Student: A loop arginine stands out at this site, with lysines close by in the sequence. It belongs to a YwqK family antitoxin from Flavobacteriales.

Target: MTIVTRKFKKYYLFVISLVMMSCANELEDSQVTEEKECLNCNDIFLDPMYNHFYTTDRTEPFTGKCRSYNKEGVVILEKNFENGKQEGEHLEYYDDGTLKAEWHFRKGRQHGDLKGFLPDGTLKYHTIYYKGDLDSTIYP

Starting antibody Fv: VH: EVQLVQSGAEVKKPGESLRISCKGSGYDITTGWISWVRQMPGKGLEWMGRIYPLYSYTNYSPSFQGHVTLSADKSISTAYLQWSSLKASDTAIYYCARMQTPQTTDFDSWGQGTLVTVSS VL: DIQMTQSPSSLSASVGDRVTITCRASQSNYSDLNWYQQKPGKAPKLLIYADDDLESGVPSRFSGRLSGTDFTLTISSLQPEDFATYYCQQSGGSTLTFGQGTKVEIK

Modelled complex:
Amino acid sequence: MTIVTRKFKKYYLFVISLVMMSCANELEDSQVTEEKECLNCNDIFLDPMYNHFYTTDRTEPFTGKCRSYNKEGVVILEKNFENGKQEGEHLEYYDDGTLKAEWHFRKGRQHGDLKGFLPDGTLKYHTIYYKGDLDSTIYP
Amino acid sequence: EVQLVQSGAEVKKPGESLRISCKGSGYDITTGWISWVRQMPGKGLEWMGRIYPLYSYTNYSPSFQGHVTLSADKSISTAYLQWSSLKASDTAIYYCARMQTPQTTDFDSWGQGTLVTVSS
Amino acid sequence: DIQMTQSPSSLSASVGDRVTITCRASQSNYSDLNWYQQKPGKAPKLLIYADDDLESGVPSRFSGRLSGTDFTLTISSLQPEDFATYYCQQSGGSTLTFGQGTKVEIK
């Protein structure tokens, strides 16, 4: 699980993650989830004719997660999709796997926190979006 | 605040060319689409087409393909709707509208409309 | 091509009434439906996007719902300022299309 490899012991899990670069299913509770696909973000593209994100092998809008990796196999990008639109978190990471930025989306509009961090983890900026528009600035 | 400000009313004759404009402010027009919508006198709304200004990618309604041209100048945050040869049936109000991101499908901000009158 | 059939074409109601406007797609689809209000001499205004999300600044008496190919706009308690024409708009398929509109008149 890429989240596990980055979350706890980067050095330890980095070696393991070279083999385990695929996304993992997240099942905690039978009432919580349908299993969602997790693909490489290079396999997800926007079709401007339909305003939806697709994979090359699918005729329907993508629902699931995608990740991109650097040459060392560390996750540097994660996006989440529902019915061909970004939904939930959009995460970017530095090459060492520390969080660089997080965005939130709802049905393709930016909605919720936007945070950016310096490489040492220091908060660089924090703004709130509401239904696509800047709502407020928390920091600086 | 997001605003779309359109050029003023036009009175033209059949066969003349025309270009009307839609200037966006309060946001970066390269982040989404600009659509154009026609409303003929006493009639409903008709989607004409849209442009993605970042790459000048266009998408036309079949009813308007070949009759109008959409373009944009992102350096001045402006989209354009153009006819090479107007017809009397082009008499209408024309709106531009923002589609906030490439993946959104709604028109969340609208220009004030441009009345185009085409008569002999 | 997906055709949108909007009904009714007009209606009259009293202040405080619950009003429902229906937009039916000619095909089952996977796309969004959006709702607009237009008052005479004014540009349209977005009310509901992505089937059921309320646009910022729109009163909570407006709501949207999808059931199969039927999309509904509901005004839970009609107010005098709700006198307008309402349009649905679909974004599925190769083109975007509007319904023909519903004129809401206050009795």
């Amino acid at each position: 699980m890429t989240i596990v490899t980055r979350k706890f012991k980067k050095y330890y899990l980095f070696v393991i993650s070279l083999v385990m670069m695929s996304c993992a299913n997240e099942l905690e509770d039978s009432q919580v989830t349908e299993e969602k696909e997790c693909l490489n973000c290079n396999d997800i593209f926007l079709d401007p004719m339909y305003n939806h994100f697709y994979t090359t092998d699918r005729t329907e809008p993508f629902t699931g997660k995608c990740r991109s990796y650097n040459k060392e196999g560390v996750v540097i990008l994660e996006k989440n999709f529902e019915n061909g639109k970004q939904e939930g978190e959009h995460l970017e990471y530095y090459d060492d796997g520390t969080l660089k930025a997080e965005w939130h989306f709802r049905k393709g509009r930016q909605h919720g926190d936007l945070k950016g961090f310096l490489p040492d983890g220091t908060l660089k900026y924090h703004t709130i979006y509401y239904k696509g528009d800047l709502d407020s600035t928390i920091y600086p | 605040e997001v605003q779309l400000v359109q050029s003023g009313a036009e009175v033209k004759k059949p066969g003349e060319s025309l270009r009307i404009s839609c200037k966006g402010s309060g946001y970066d027009i390269t982040t989404g689409w600009i659509s154009w919508v026609r409303q003929m006198p006493g009639k409903g709304l008709e989607w004409m087409g849209r442009i993605y200004p970042l790459y000048s990618y266009t998408n036309y309604s079949p009813s308007f393909q070949g009759h109008v041209t959409l373009s944009a100048d992102k350096s001045i945050s402006t989209a354009y709707l153009q006819w090479s040869s107007l017809k009397a049936s082009d008499t209408a109000i024309y709106y531009c509208a923002r589609m906030q991101t490439p993946q959104t499908t709604d028109f969340d901000s609208w220009g004030q409309g441009t009345l185009v009158t085409v008569s002999s | 091509d997906i055709q949108m059939t909007q009904s009714p074409s007009s209606l009259s109601a009293s202040v405080g009434d619950r009003v429902t406007i229906t937009c039916r797609a000619s095909q089952s689809n996977y796309s969004d439906l959006n709702w607009y209000q237009q008052k005479p001499g004014k540009a349209p205004k977005l009310l509901i996007y992505a089937d059921d999300d309320l646009e910022s600044g729109v009163p909570s008496r407006f709501s949207g719902r999808l059931s199969g190919t039927d999309f509904t706009l509901t005004i839970s308690s009609l107010q005098p300022e709700d006198f307008a024409t309402y349009y649905c708009q679909q974004s599925g398929g190769s083109t975007l299309t509007f319904g023909q509109g519903t004129k809401v008149e206050i009795k």

Tutor: Every structure and binding verdict here is computed, with the verdicts resting on interface scores rather than experiments. Numbering is sequential along each chain. H: and L: mark the antibody's heavy and light chains, and unprefixed residues are the target's.

Student: What does L:Y49L + L:S56P do?

Tutor: It is inferior to the starting baseline by the score. Framework residue L:Tyr49 lies against Arg109 and Lys131, while L:Ser56 grazes Tyr130 and Lys131. The variant has no reliable pose, so either the lost aromatic surface or proline's rigidity could be responsible.

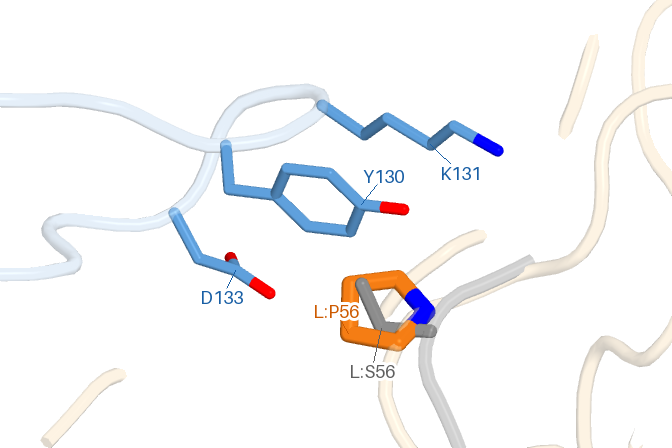
L:S56P near Tyr130, Lys131 and Asp133, with the old side chain gray, the new orange and target residues blue. These views use one predicted model apiece and draw its polar contacts as dashes; some don't hold up in repeat predictions, and the text doesn't count them.

Student: And H:M99L + H:Q103I in CDR-H3?

Tutor: By the score, this is inferior, with an uncertain pose. H:Met99 only brushes Asn51, but H:Gln103 rests against Phe53 and Gly108 and hydrogen-bonds to Gln86. Isoleucine lacks that amide, making it the likelier cause.

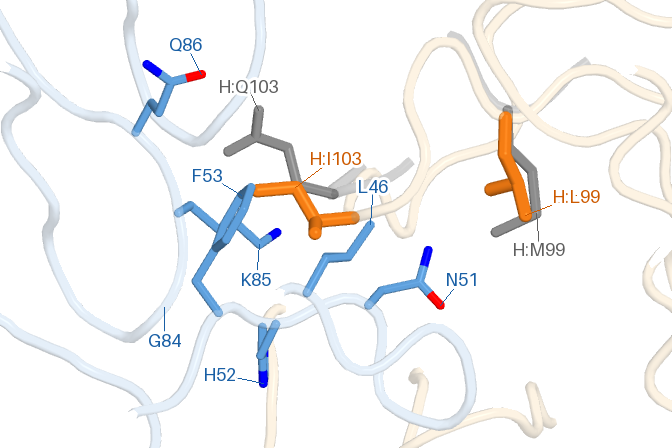
H:M99L + H:Q103I near Asn51, Phe53 and Gln86.

Student: How about L:G93F + L:S94P in CDR-L3?

Tutor: The score is about level, so the baseline stays. L:Phe93 covers Met49 and Tyr50, which glycine hardly reaches, while L:Pro94 loses most of serine's contact with Met49. The effects may cancel.

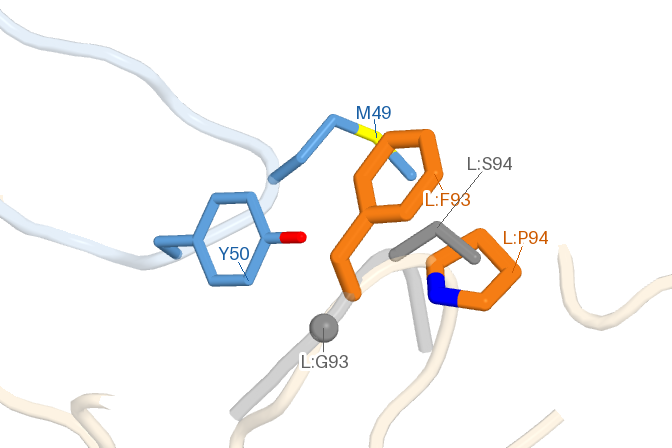
L:G93F + L:S94P beside Met49 and Tyr50.

Student: What about H:T31I alone?

Tutor: It is superior by the score and becomes the baseline. Neither side chain touches the target consistently at this CDR-H1 position, so contacts don't explain the gain.

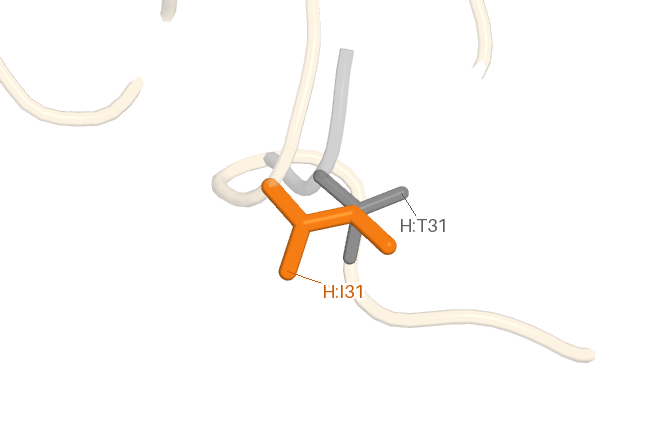
H:T31I, with no target residue close enough to draw.

Student: How does H:D106W + L:D32W fare?

Tutor: It is far inferior by the score, and cannot be placed with confidence. In the baseline, H:Asp106 forms a salt bridge with Arg109, and L:Asp32 with Lys85. Bulky, neutral rings plausibly suit these charged partners poorly.

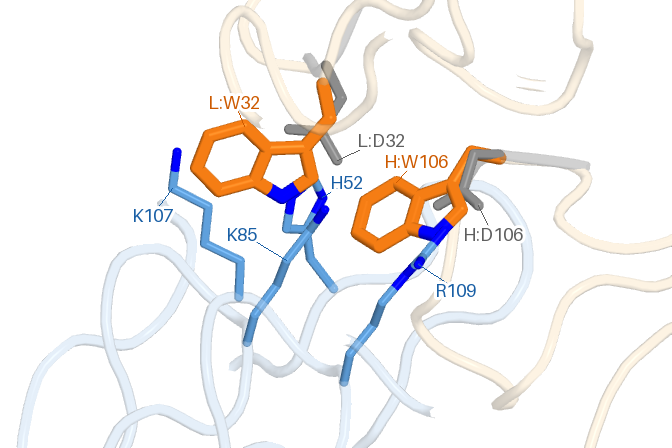
H:D106W + L:D32W near Lys85 and Arg109.

Student: What comes of H:W33P + H:T104N?

Tutor: The pair is superior by the score and is kept. H:Pro33 gives up tryptophan's contact with Pro48. H:Asn104 bonds to Lys107's backbone, replacing threonine's backbone bond to Asn51, and H:Thr101 loses its bond to Gly108. That exchange offers no clear reason for the gain.

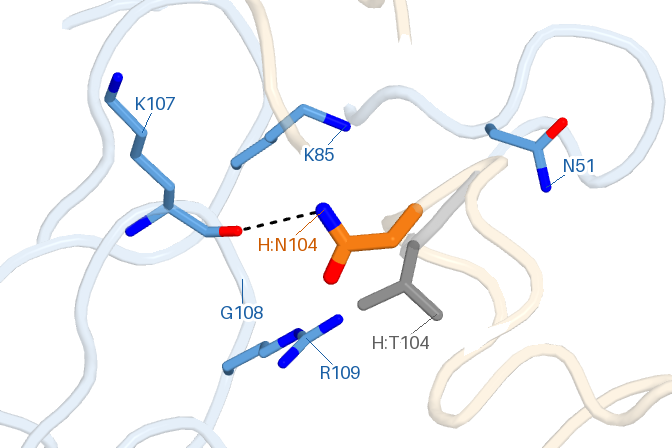
H:T104N among Asn51, Lys107 and Gly108.

Student: And H:L54G + L:S94G?

Tutor: Superior by the score, this becomes the baseline. Neither residue at H:54 holds a target contact, and L:Gly94 only skims Met49 and Tyr50, where serine rests on Met49. Elsewhere, L:Tyr30 gains a hydrogen bond to Glu60. The glycines may let the loops settle differently.

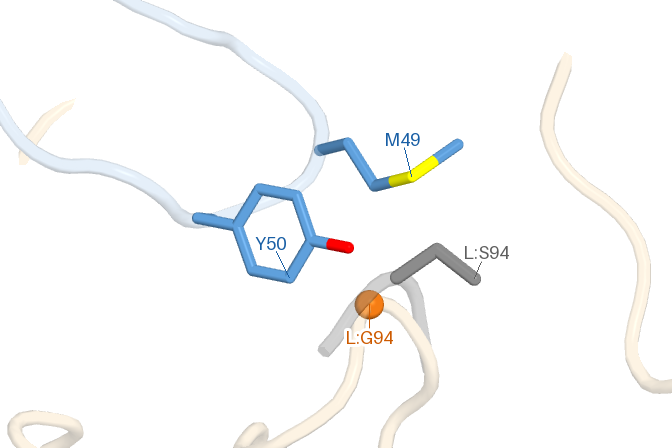
L:S94G beside Met49 and Tyr50.

Student: What happens with H:R50L + L:D52E?

Tutor: The variant is far inferior by the score. H:Arg50 hydrogen-bonds to Asn51 and the backbones of Pro48 and Met49, which leucine's side chain cannot do. L:Glu52 keeps aspartate's charge but loses its salt bridge to Lys107, so length may matter. H:Tyr52's bond to Pro48 also goes.

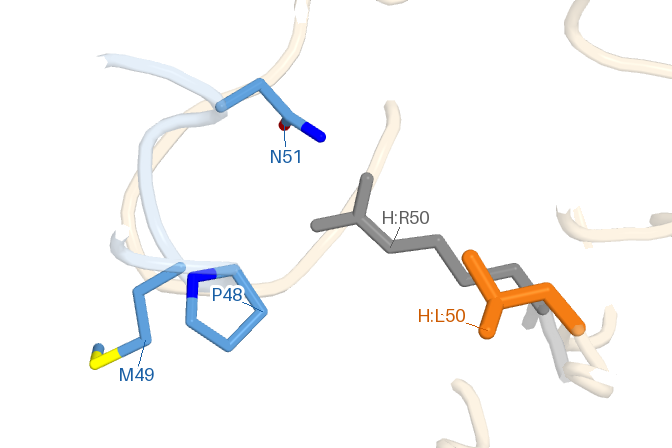
H:R50L facing Pro48, Met49 and Asn51.

Student: How does L:D32S + L:S56L compare?

Tutor: It comes out inferior by the score. Serine and leucine at L:56 both lie against Tyr130, whereas L:Ser32 loses the salt bridge to Lys85. That points toward the missing charge, without isolating it.

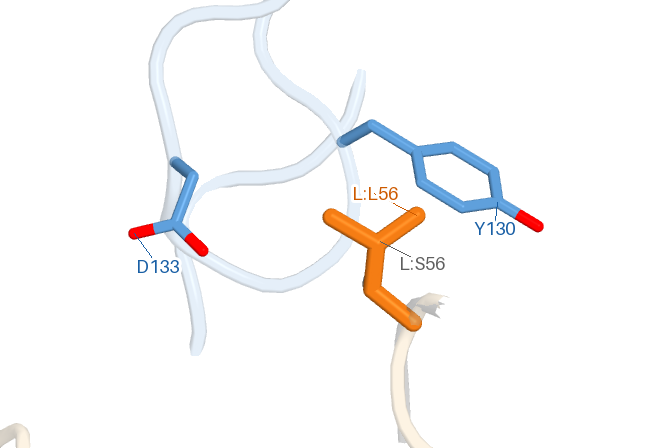
L:S56L near Tyr130 and Asp133.

Student: What about H:P33W + H:N104T, restoring the starting residues?

Tutor: By the score, that is far inferior. H:Trp33 regains Pro48, and H:Thr104 restores the backbone bond to Asn51, where asparagine now makes only light contacts. But H:Tyr52 loses its hold on Pro48, and H:Arg50 its bond to Met49. Tryptophan may crowd these neighbours.

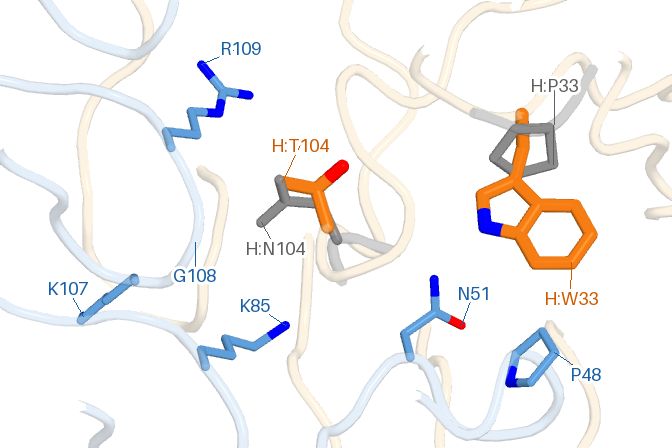
H:P33W + H:N104T near Pro48, Asn51 and Gly108.

Student: And L:Y30R + L:D53G?

Tutor: This variant is inferior by the score. L:Arg30 keeps tyrosine's contact with Pro61 but loses its bonds to His52 and Glu60. L:Gly53 gives up salt bridges to Arg106 and Lys107. Either loss could matter.

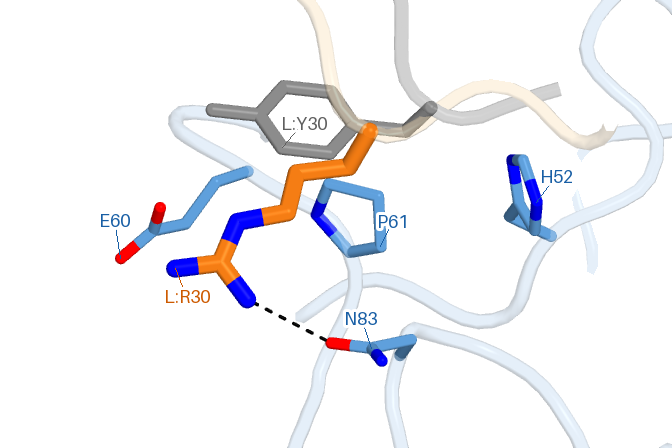
L:Y30R near His52, Glu60 and Pro61.

Student: What does H:Y55W + H:P102A change?

Tutor: The score is essentially unchanged, and the baseline stands. H:Trp55 covers more of Pro48 than tyrosine does. H:Ala102 retains proline's contact with Leu46 and its backbone bond to Asn51, so the ring seems dispensable.

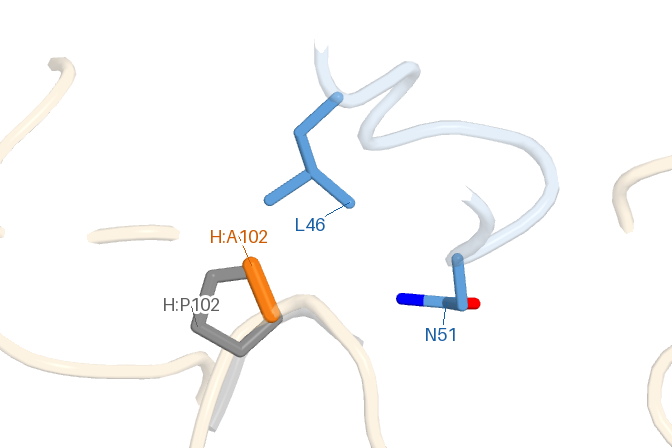
H:P102A beside Leu46 and Asn51.

Student: How about H:Q100R + L:D51A?

Tutor: It is superior by the score and carries forward. H:Arg100 keeps glutamine's contacts with Arg109 and Gly132, adding a bond to Gly132's backbone and a salt bridge to Asp133. These probably outweigh repulsion from Arg109 and L:Tyr30's lost bond to Glu60. L:51 has no steady contact either way, but could contribute indirectly.

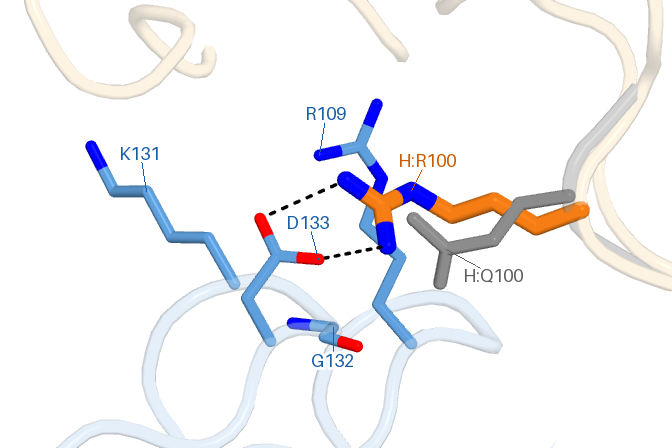
H:Q100R among Arg109, Gly132 and Asp133.

Student: And H:N104T by itself?

Tutor: It is about equal by the score, so asparagine stays. Both residues only graze the loop around Gly108. This suggests that position H:33 drives the earlier paired results, although the baseline has since changed.

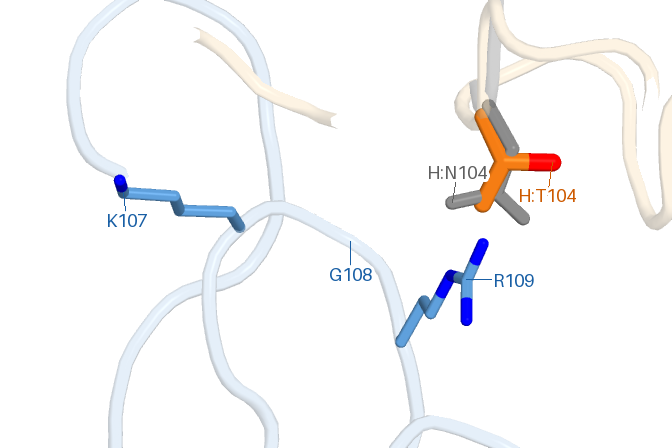
H:N104T near Lys107, Gly108 and Arg109.

Student: What does L:N29V + L:L96F give?

Tutor: A variant superior by the score, which becomes the baseline. Neither residue at L:29 engages the target. L:Phe96 just reaches Asn51, unlike leucine, and H:Arg50 now leans on Met49. The ring may support nearby loops, though the contacts explain little.

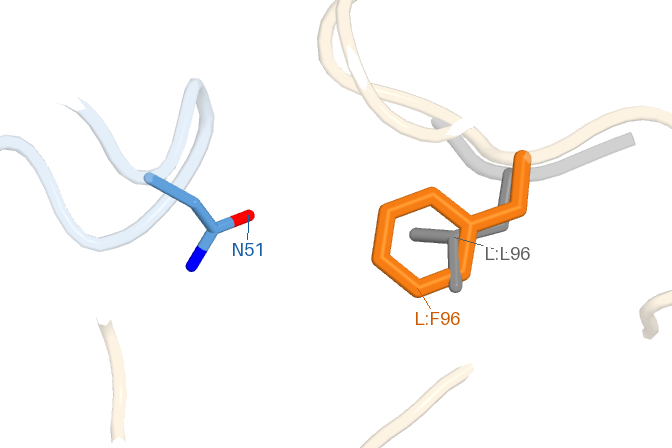
L:L96F near Asn51.

Student: And L:A50P + L:D53T in CDR-L2?

Tutor: That pair is far inferior by the score. L:Pro50 preserves alanine's contacts with Lys107, including the backbone bond. L:Thr53 replaces salt bridges to Arg106 and Lys107 with a hydrogen bond to Lys107. Lost charge is the likelier cause, but proline could also strain the loop.

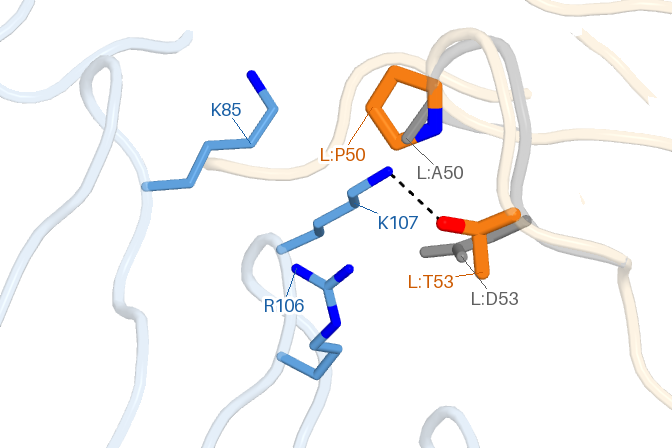
L:A50P + L:D53T near Arg106 and Lys107.

Student: Which design is best overall?

Tutor: The one carrying H:T31I + H:W33P + H:L54G + H:Q100R + H:T104N + L:N29V + L:D51A + L:S94G + L:L96F. It is far superior to the start by the score, with a confidently predicted interface.

Its sequence: VH: EVQLVQSGAEVKKPGESLRISCKGSGYDITIGPISWVRQMPGKGLEWMGRIYPGYSYTNYSPSFQGHVTLSADKSISTAYLQWSSLKASDTAIYYCARMRTPQNTDFDSWGQGTLVTVSS VL: DIQMTQSPSSLSASVGDRVTITCRASQSVYSDLNWYQQKPGKAPKLLIYAADDLESGVPSRFSGRLSGTDFTLTISSLQPEDFATYYCQQSGGGTFTFGQGTKVEIK

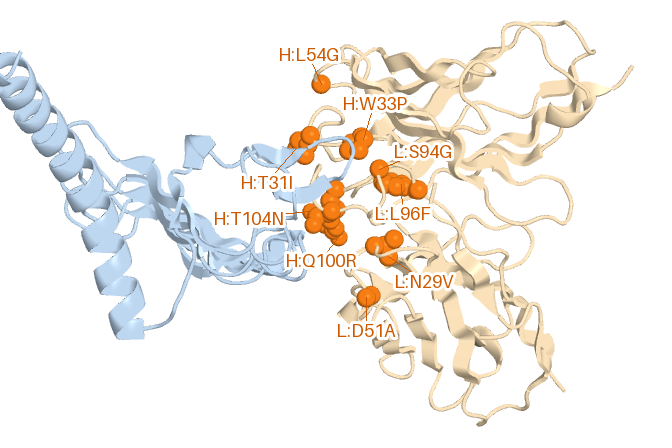
The final complex, with the target pale blue, the binder pale orange and side chains differing from the start as orange spheres.

Student: So what does this target want from a binder?

Tutor: The predictions favor acids facing its basic residues: L:Asp32 for Lys85, L:Asp52 and L:Asp53 for the Arg106 and Lys107 patch, and H:Asp106 and L:Glu55 for Arg109. They favor hydrogen-bonding side chains at H:Arg50, for Pro48 through Asn51, and H:Gln103, for Gln86, with H:Arg100 reaching Asp133. Tyrosines supply flat surfaces: H:Tyr52, H:Tyr55 and H:Tyr57 around Pro48, L:Tyr30 against Pro61, and L:Tyr49 against Arg109.

Most of this evidence comes from paired substitutions or modelled contacts, so individual credit is tentative. The predictions argue against neutralizing the interface aspartates, putting hydrophobic side chains at H:50 or H:103, and filling H:33 with tryptophan where the smaller proline appears to fit better.